Designing a minibinder against 16S rRNA (guanine(1405)-N(7))-methyltransferase

The starting design is a 67-residue minibinder with an N-terminal loop and three helices, set against bacterial 16S rRNA (guanine(1405)-N(7))-methyltransferase.

Target sequence: MNINDALTSILASKKYRALCPDTVRRILTEEWGRHKSPKQTVEAARTRLHGICGAYVTPESLKAAAAALSAGDVKKALSLHASTKERLAELDTLYDFIFSAETPRRVLDIACGLNPLALYERGIASVWGCDIHQGLGDVITPFAREKDWDFTFALQDVLCAPPAEAGDLALIFKLLPLLEREQAGSAMALLQSLNTPRMAVSFPTRSLGGRGKGMEANYAAWFEGGLPAEFEIEDKKTIGTELIYLIKKNG

Starting design: GIFGGFNLIGMPYDIYLLFARIYRYLYGDDDDEDLDEEMKEELKEELKNMSPEMRDELEDFLDFMSQ

Folding the sequences together gives this model.
Amino acid sequence: MNINDALTSILASKKYRALCPDTVRRILTEEWGRHKSPKQTVEAARTRLHGICGAYVTPESLKAAAAALSAGDVKKALSLHASTKERLAELDTLYDFIFSAETPRRVLDIACGLNPLALYERGIASVWGCDIHQGLGDVITPFAREKDWDFTFALQDVLCAPPAEAGDLALIFKLLPLLEREQAGSAMALLQSLNTPRMAVSFPTRSLGGRGKGMEANYAAWFEGGLPAEFEIEDKKTIGTELIYLIKKNG
Amino acid sequence: GIFGGFNLIGMPYDIYLLFARIYRYLYGDDDDEDLDEEMKEELKEELKNMSPEMRDELEDFLDFMSQ
Repeated sequence: MNINDALTSILASKKYRALCPDTVRRILTEEWGRHKSPKQTVEAARTRLHGICGAYVTPESLKAAAAALSAGDVKKALSLHASTKERLAELDTLYDFIFSAETPRRVLDIACGLNPLALYERGIASVWGCDIHQGLGDVITPFAREKDWDFTFALQDVLCAPPAEAGDLALIFKLLPLLEREQAGSAMALLQSLNTPRMAVSFPTRSLGGRGKGMEANYAAWFEGGLPAEFEIEDKKTIGTELIYLIKKNG
Repeated sequence: GIFGGFNLIGMPYDIYLLFARIYRYLYGDDDDEDLDEEMKEELKEELKNMSPEMRDELEDFLDFMSQ
């Protein structure tokens, strides 16, 4: 069995058929040669893919979100994806902070989940969103077309292909630690690659059980100490369970 | 860090893969075709023998991955 056979096998499964093929190939390539057999390689790849999106993006949650949108209930749709559910109570506070200087016309939502729906509710005229699960785009795109809203979804792994789109503001929510875990140096490389003058970056601040109070401090030290000199931190604020940085790209 | 707060950045590969397998075991659906009973038993034993410090990091990992 070669990598192409393994890729086809993973994408044939119901659980992973909607995943970005570049993501699956990247993970298989990284695992290839680390294991004694192709079978162990596929097991490790599926384990990592499950961790990346398999538990919080399910056919049931996507179907429920689509049904909520058909009924016009955007807040209910947002409650059906883990990251947006957690943020739901703080959405107004969050976007009041992020848009405090001005409301952007075009937002790039990186690893977007269902968050573009929150941007629609805030009146953002143009949104480009990317993620590694096509089901997310399939939920939002029909709604956007019905509302005549300028929204584009890209099935894209930013570790494989950085966004080429230009915009006024990029959102990078609870993403950088995962990227850096996957590939050292990739978090800052993503920020350097984005074609927006400003960005909002967020980090988790605690676990559900309240343990890990040092989490916020660890991510703050890493981000503030490692941010390339071309960036300036304009503001930072902890809102709910997220630490938010507003940054500007100089030059 | 065994004594510091949770940090996904810099987590060793073997620890990351173990935690990801446990996450899949706990939150995978019943249709997951390649997670066999032998692996499930090995993961139960890993959980049983895990140090309190490692268990704390696992719980933070599980919470992070569920967000």

The binder's N-terminal loop rests Leu8 and Ile9 on the target surface around Pro177 and Tyr219. Its first helix lies along the target helix bearing Glu43, Thr47 and His50, while acidic side chains on its third helix pair with target Arg211. All structures and effects on binding here are a model's presumably reasonable guesses, not measurements. Each design is compared with the parent, meaning the best design so far, and all mutations are in the binder.

1. Problem: What does Asp34Glu do in the loop after the first helix? Solution: It is predicted to be neutral, and the parent stays. Asp34 forms a salt bridge with target Arg46, whereas the longer glutamate finds no lasting partner. A new bridge from binder Arg24 to target Glu43 may compensate.

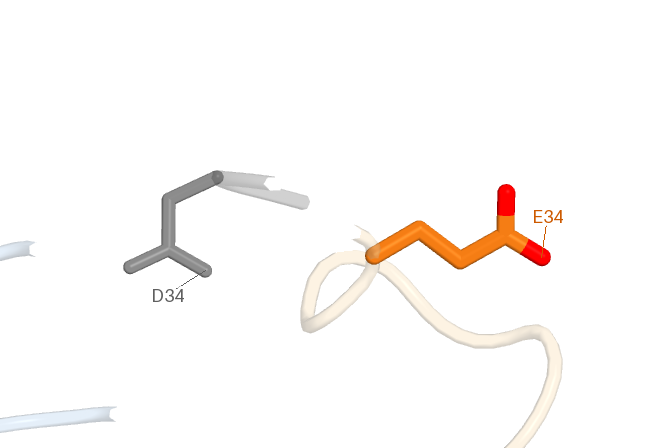
Asp34Glu, with the old binder overlaid on the new pose, shows the old side chain in gray and the new in orange, while target residues, elsewhere blue, are too distant to draw. In every panel, a dashed line is a polar contact in that particular model; the text follows the consensus of the predictions, so the two can differ.

2. Problem: How does Gly5Ser+Arg21Asp+Arg24Thr+Asp34Asn fare? Solution: This design is expected to be a much weaker binder. It cannot be placed reliably on the target. In the parent, both arginines lie against target Thr47, and Arg21 pairs with target Glu43. Removing them and putting an acid near that glutamate is a plausible cause, though no mutation is isolated.

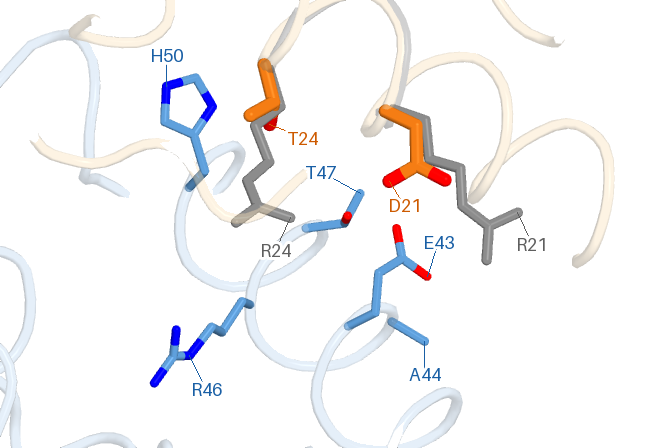
Arg21Asp and Arg24Thr are overlaid on the earlier pose beside target Glu43, Arg46, Thr47 and His50.

3. Problem: What follows from Ala20Leu in the first helix? Solution: The mutation is predicted to improve binding, and this design becomes the parent. Alanine only grazes target Thr47, but leucine reaches target Arg48. Arginine has a hydrocarbon stretch beneath its charged tip, so leucine probably adds nonpolar packing in an underfilled space.

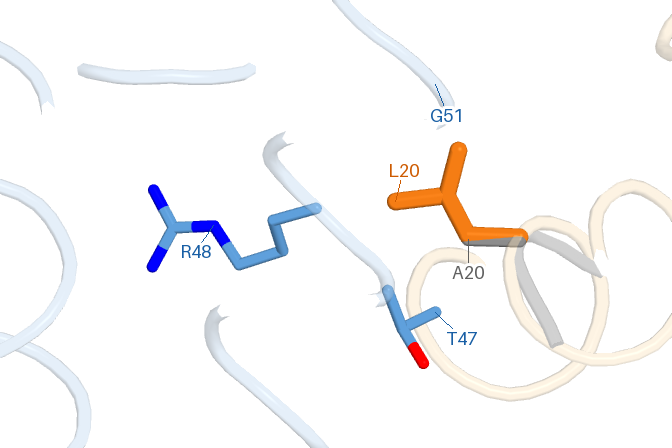
Ala20Leu is shown with target Thr47, Arg48 and Gly51.

4. Problem: Does Phe6Ile in the N-terminal loop matter? Solution: By the score it is about level with the parent, which is retained. Phenylalanine leans on target Met215 and makes a backbone hydrogen bond to target Asn218. Isoleucine holds no stable contact, suggesting that these interactions are dispensable.

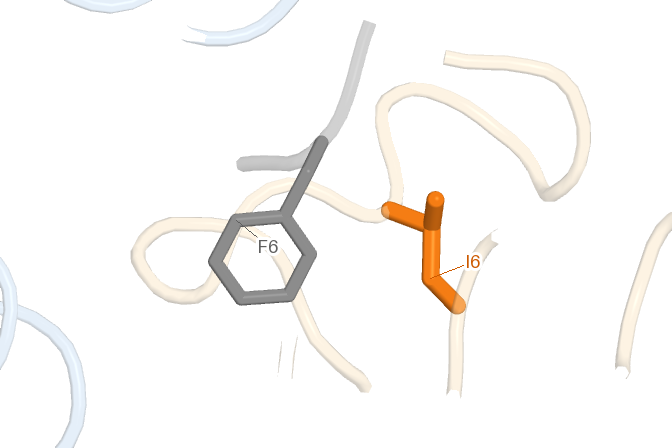
Phe6Ile appears with the old binder overlaid on the new pose and no target residue near enough to draw.

5. Problem: What is the effect of Asn7Glu in the same loop? Solution: It is predicted to be strongly deleterious. Asn7 sits against target Asn218, whereas the mutant adopts a different pose in which glutamate merely brushes target Arg206, Ser207 and Leu208. The longer, charged side chain may be incompatible with the loop's original seating.

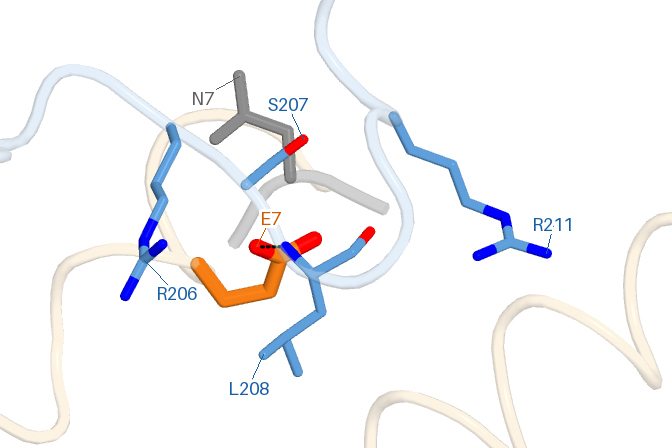
Asn7Glu, with the old binder overlaid on the new pose, is shown near target Arg206, Ser207, Leu208 and Arg211.

6. Problem: How does the loop respond to Leu8Thr? Solution: A much weaker binder is expected. Leucine nestles against target Pro177, Leu178 and Arg181, while threonine offers only a backbone hydrogen bond to that arginine. Binder Gly5 and Asn7 also release target Asn218. A small polar side chain seems unable to cover this largely nonpolar patch.

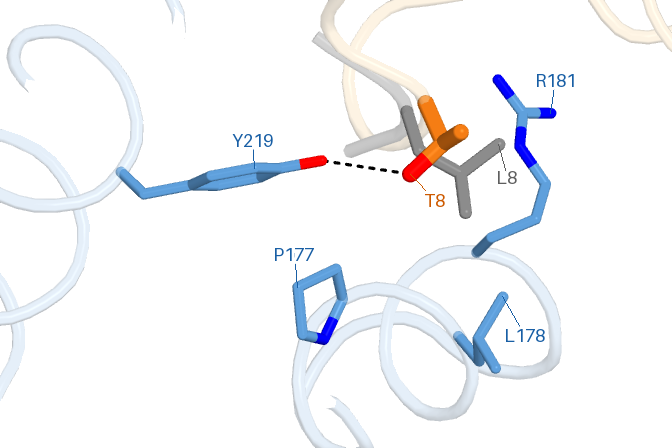
Leu8Thr is shown among target Pro177, Leu178, Arg181 and Tyr219.

7. Problem: What happens with Ile9Met at the next position? Solution: Predicted binding is essentially unchanged, so the parent stays. Methionine meets target Pro177, Glu180, Tyr219 and Trp222 just as isoleucine does. Backbone hydrogen bonds from binder Gly5 and Leu8 lapse, but the preserved hydrophobic packing apparently suffices.

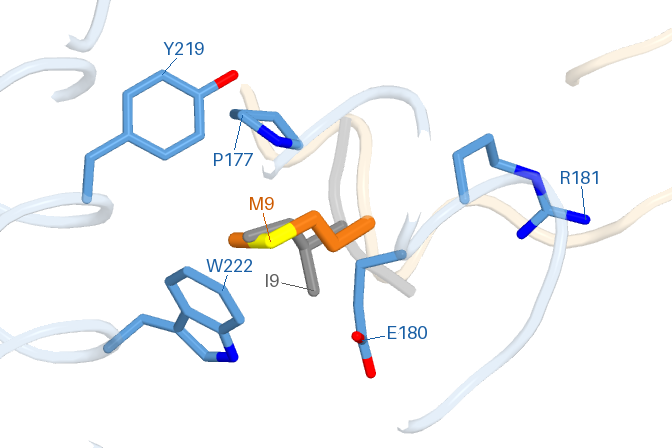
Ile9Met is shown with target Pro177, Glu180, Tyr219 and Trp222.

8. Problem: Where does Gly1Glu+Phe3Gln+Gly4His+Ile9Glu rank? Solution: It is far inferior by the score. The pose shifts, with binder Glu1 pairing with target Arg87 and binder Gln3 meeting target Tyr56 and Ala82. Of the target residues that binder Ile9 touches, Glu9 keeps only Tyr219. Charge at this hydrophobic anchor may outweigh the new contacts, although the other mutations could share the blame.

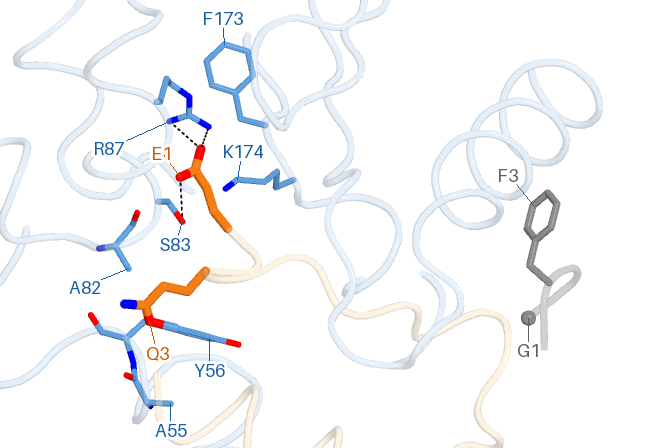
Gly1Glu and Phe3Gln, with the old binder overlaid on the new pose, appear near target Tyr56, Ala82, Ser83, Arg87 and Phe173.

9. Problem: What does Asp63Val do in the third helix? Solution: It is predicted to be beneficial and is carried forward. Asp63 has no persistent contact in the current parent, whereas valine fits against target Arg206 and Leu208. Binder Asp56 also gains packing and a salt bridge with target Arg211. A nonpolar side chain likely suits the target leucine and helps settle the helix.

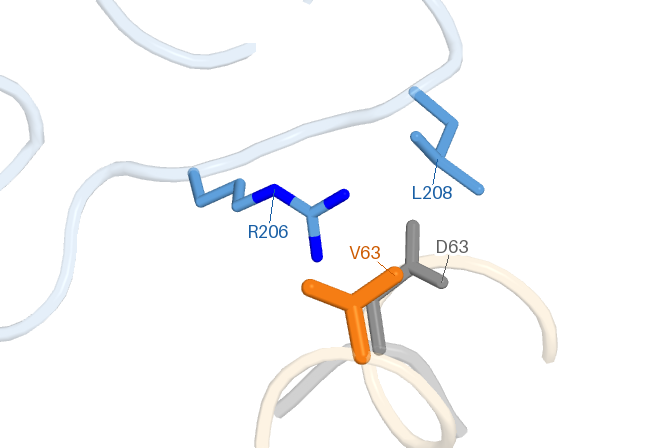
Asp63Val is shown beside target Arg206 and Leu208.

10. Problem: How does Tyr23Phe in the first helix compare? Solution: The prediction is neutral, and tyrosine stays. Both rings lie against target His50 and Gly51, and phenylalanine also touches target Ala55. The ring seems to do the work, with little help from the hydroxyl.

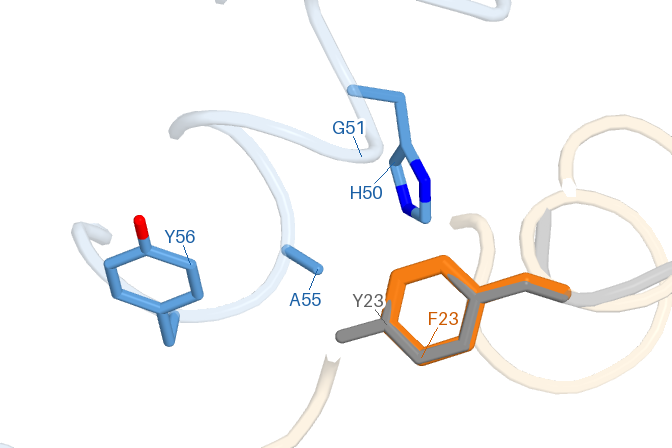
Tyr23Phe appears with target His50, Gly51, Ala55 and Tyr56.

11. Problem: What comes of Leu8Pro+Leu26Tyr+Leu35Phe+Met39Leu? Solution: The design is superior by the score and becomes the parent. Binder Pro8 keeps target Pro177 and lies against target Tyr219, giving up leucine's contacts with target Leu178 and Arg181. Unlike threonine, proline preserves nonpolar packing here, and it may stiffen the loop. Binder Tyr26 makes no stable contact, Phe35 skims target Glu43 and Thr47, and binder Leu39 meets that glutamate as methionine does. No single mutation can be credited.

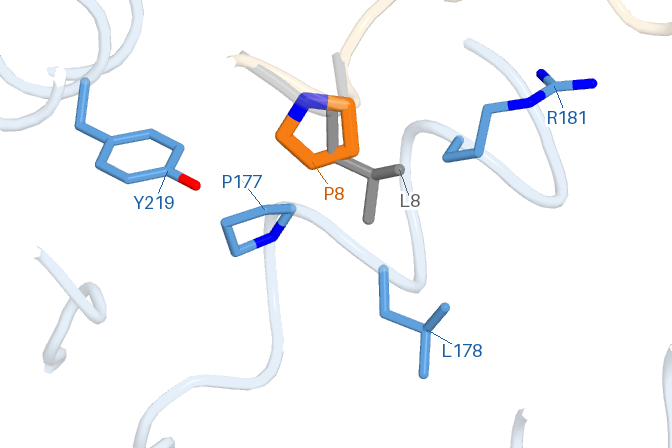
Leu8Pro is shown among target Pro177, Leu178, Arg181 and Tyr219.

12. Problem: How does Leu20Val+Phe35Trp+Leu39Tyr+Ser66Asn fare? Solution: The combination is predicted to impair binding severely. No trustworthy pose emerges, so new contacts cannot explain it. Valine may fall short of target Arg48, or the larger aromatics may crowd target Glu43, but both ideas are conjecture.

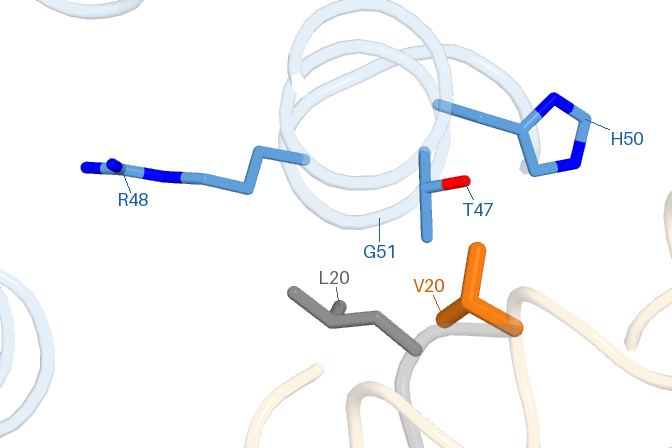
Leu20Val appears with target Thr47, Arg48, His50 and Gly51.

13. Problem: What is the effect of Tyr16Pro in the first helix? Solution: This design is expected to be a far weaker binder. Its placement is uncertain. The parent's tyrosine rests on target Arg181 and hydrogen-bonds to target Glu182. Proline lacks both the aromatic ring and the hydroxyl, and without a backbone amide hydrogen it may also disturb the helix.

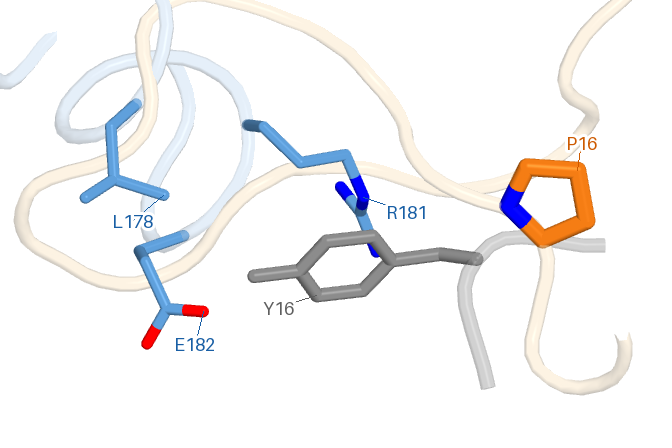
Tyr16Pro is overlaid on the earlier pose beside target Leu178, Arg181 and Glu182.

14. Problem: What does Leu20Tyr do in that helix? Solution: The mutation is predicted to be highly deleterious. Tyrosine meets target Gly51 instead of Arg48, and binder Ile2, Gly5 and Asn7 lose their hold on target Asn218. Together with the alanine comparison, this suggests a space that leucine fills and tyrosine overfills.

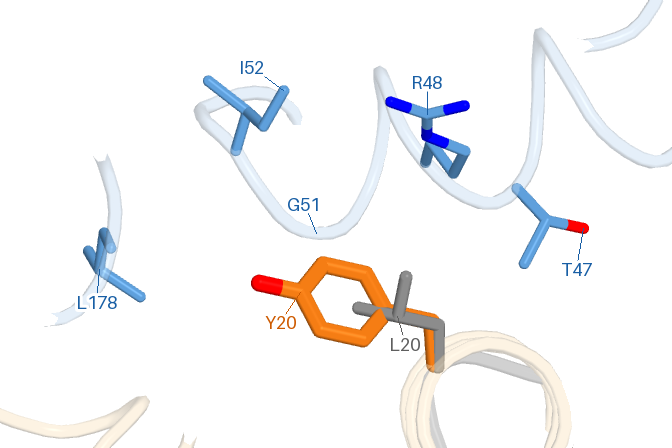
Leu20Tyr is shown with target Thr47, Arg48, Gly51, Ile52 and Leu178.

15. Problem: Where does the neighboring Arg21Glu rank? Solution: By the score it is greatly inferior. Glutamate still touches target Thr47, but the salt bridge to target Glu43 is gone, probably replaced by repulsion. Binder Arg24 takes up a bridge to that glutamate without rescuing the design, and the N-terminal loop loses contacts with target Asn218 and Pro177.

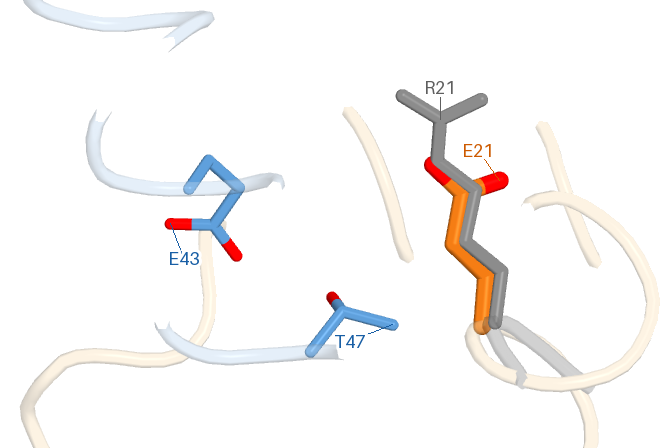
Arg21Glu appears beside target Glu43 and Thr47.

16. Problem: What follows from Gly1Gln+Phe35Asp+Asp56Glu+Glu59Leu? Solution: These mutations are predicted to impair binding greatly. Binder Asp56 and Glu59 both form salt bridges with target Arg211, which their replacements hardly reach, even though Glu56 keeps the charge. Binder positions 1 and 35 lose only marginal contacts. The broken bridges are thus the likeliest cause, though they are not tested alone.

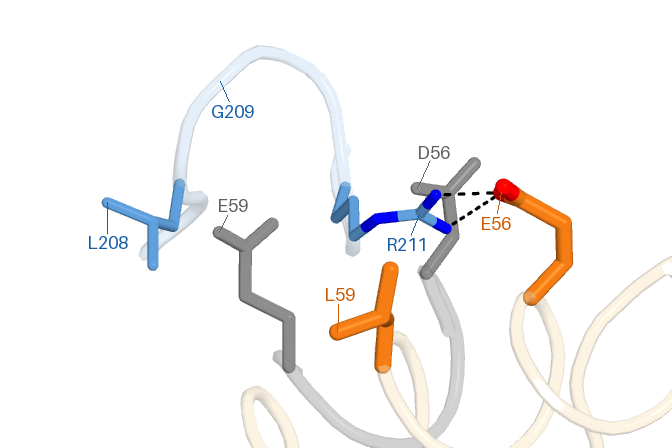
Glu59Leu and Asp56Glu are shown with target Leu208, Gly209 and Arg211.

17. Problem: How does the N-terminal loop respond to Phe6His? Solution: The mutation is predicted to be neutral and is not kept. Histidine trades target Met215 for Asn218, Tyr219 and Trp222, while binder Ile2 and Phe3 lose backbone hydrogen bonds to target Asn218. Gains and losses appear to cancel at a position that also tolerates isoleucine.

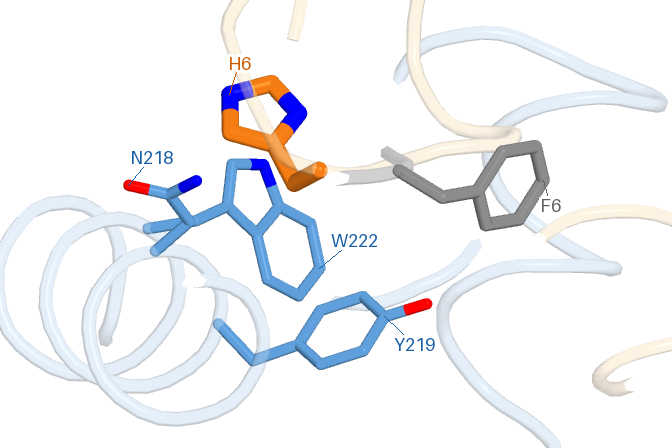
Phe6His, with the old binder overlaid on the new pose, is shown near target Asn218, Tyr219 and Trp222.

The best overall is design 11, which differs from the start by Leu8Pro+Ala20Leu+Leu26Tyr+Leu35Phe+Met39Leu+Asp63Val. It is expected to be a much stronger binder than the starting design, and its interface is modelled with confidence.

Final design: GIFGGFNPIGMPYDIYLLFLRIYRYYYGDDDDEDFDEELKEELKEELKNMSPEMRDELEDFLVFMSQ

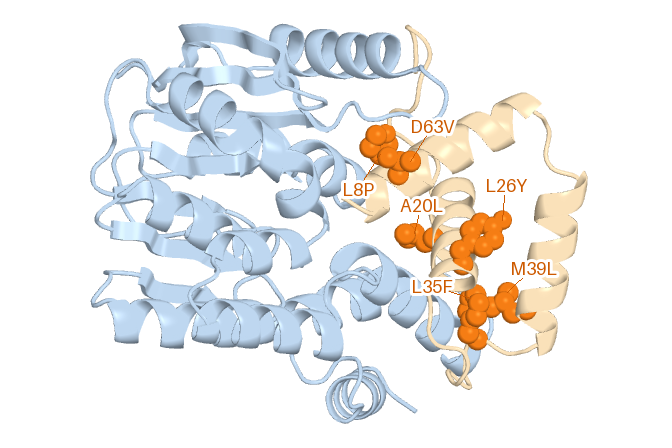
The final complex shows the target in pale blue and the binder in pale orange, with side chains that differ from the start as orange spheres.

The predictions favor a binder that holds this target in three regions. In the binder's N-terminal loop, they favor asparagine at position 7 and nonpolar side chains at 8 (proline or leucine) and 9 (isoleucine or methionine). These seat the loop against target Asn218, Pro177, Tyr219 and Trp222. In the first helix, they favor Tyr16 toward target Arg181 and Glu182, a medium aliphatic Leu20 against target Arg48, and a positive Arg21 opposite target Glu43. Binder Arg24 and an aromatic ring at 23 accompany these, although neither is shown separately to be necessary. In the third helix, they favor nonpolar Val63 beside target Leu208 and, on evidence from combined mutations only, binder Asp56 and Glu59 around target Arg211.

Binder positions 6 and 34 tolerate the single substitutions tried. The predictions argue against glutamate at 7 or 21, threonine at 8, proline at 16, a bulky aromatic at 20 and, less certainly, a charge at 9.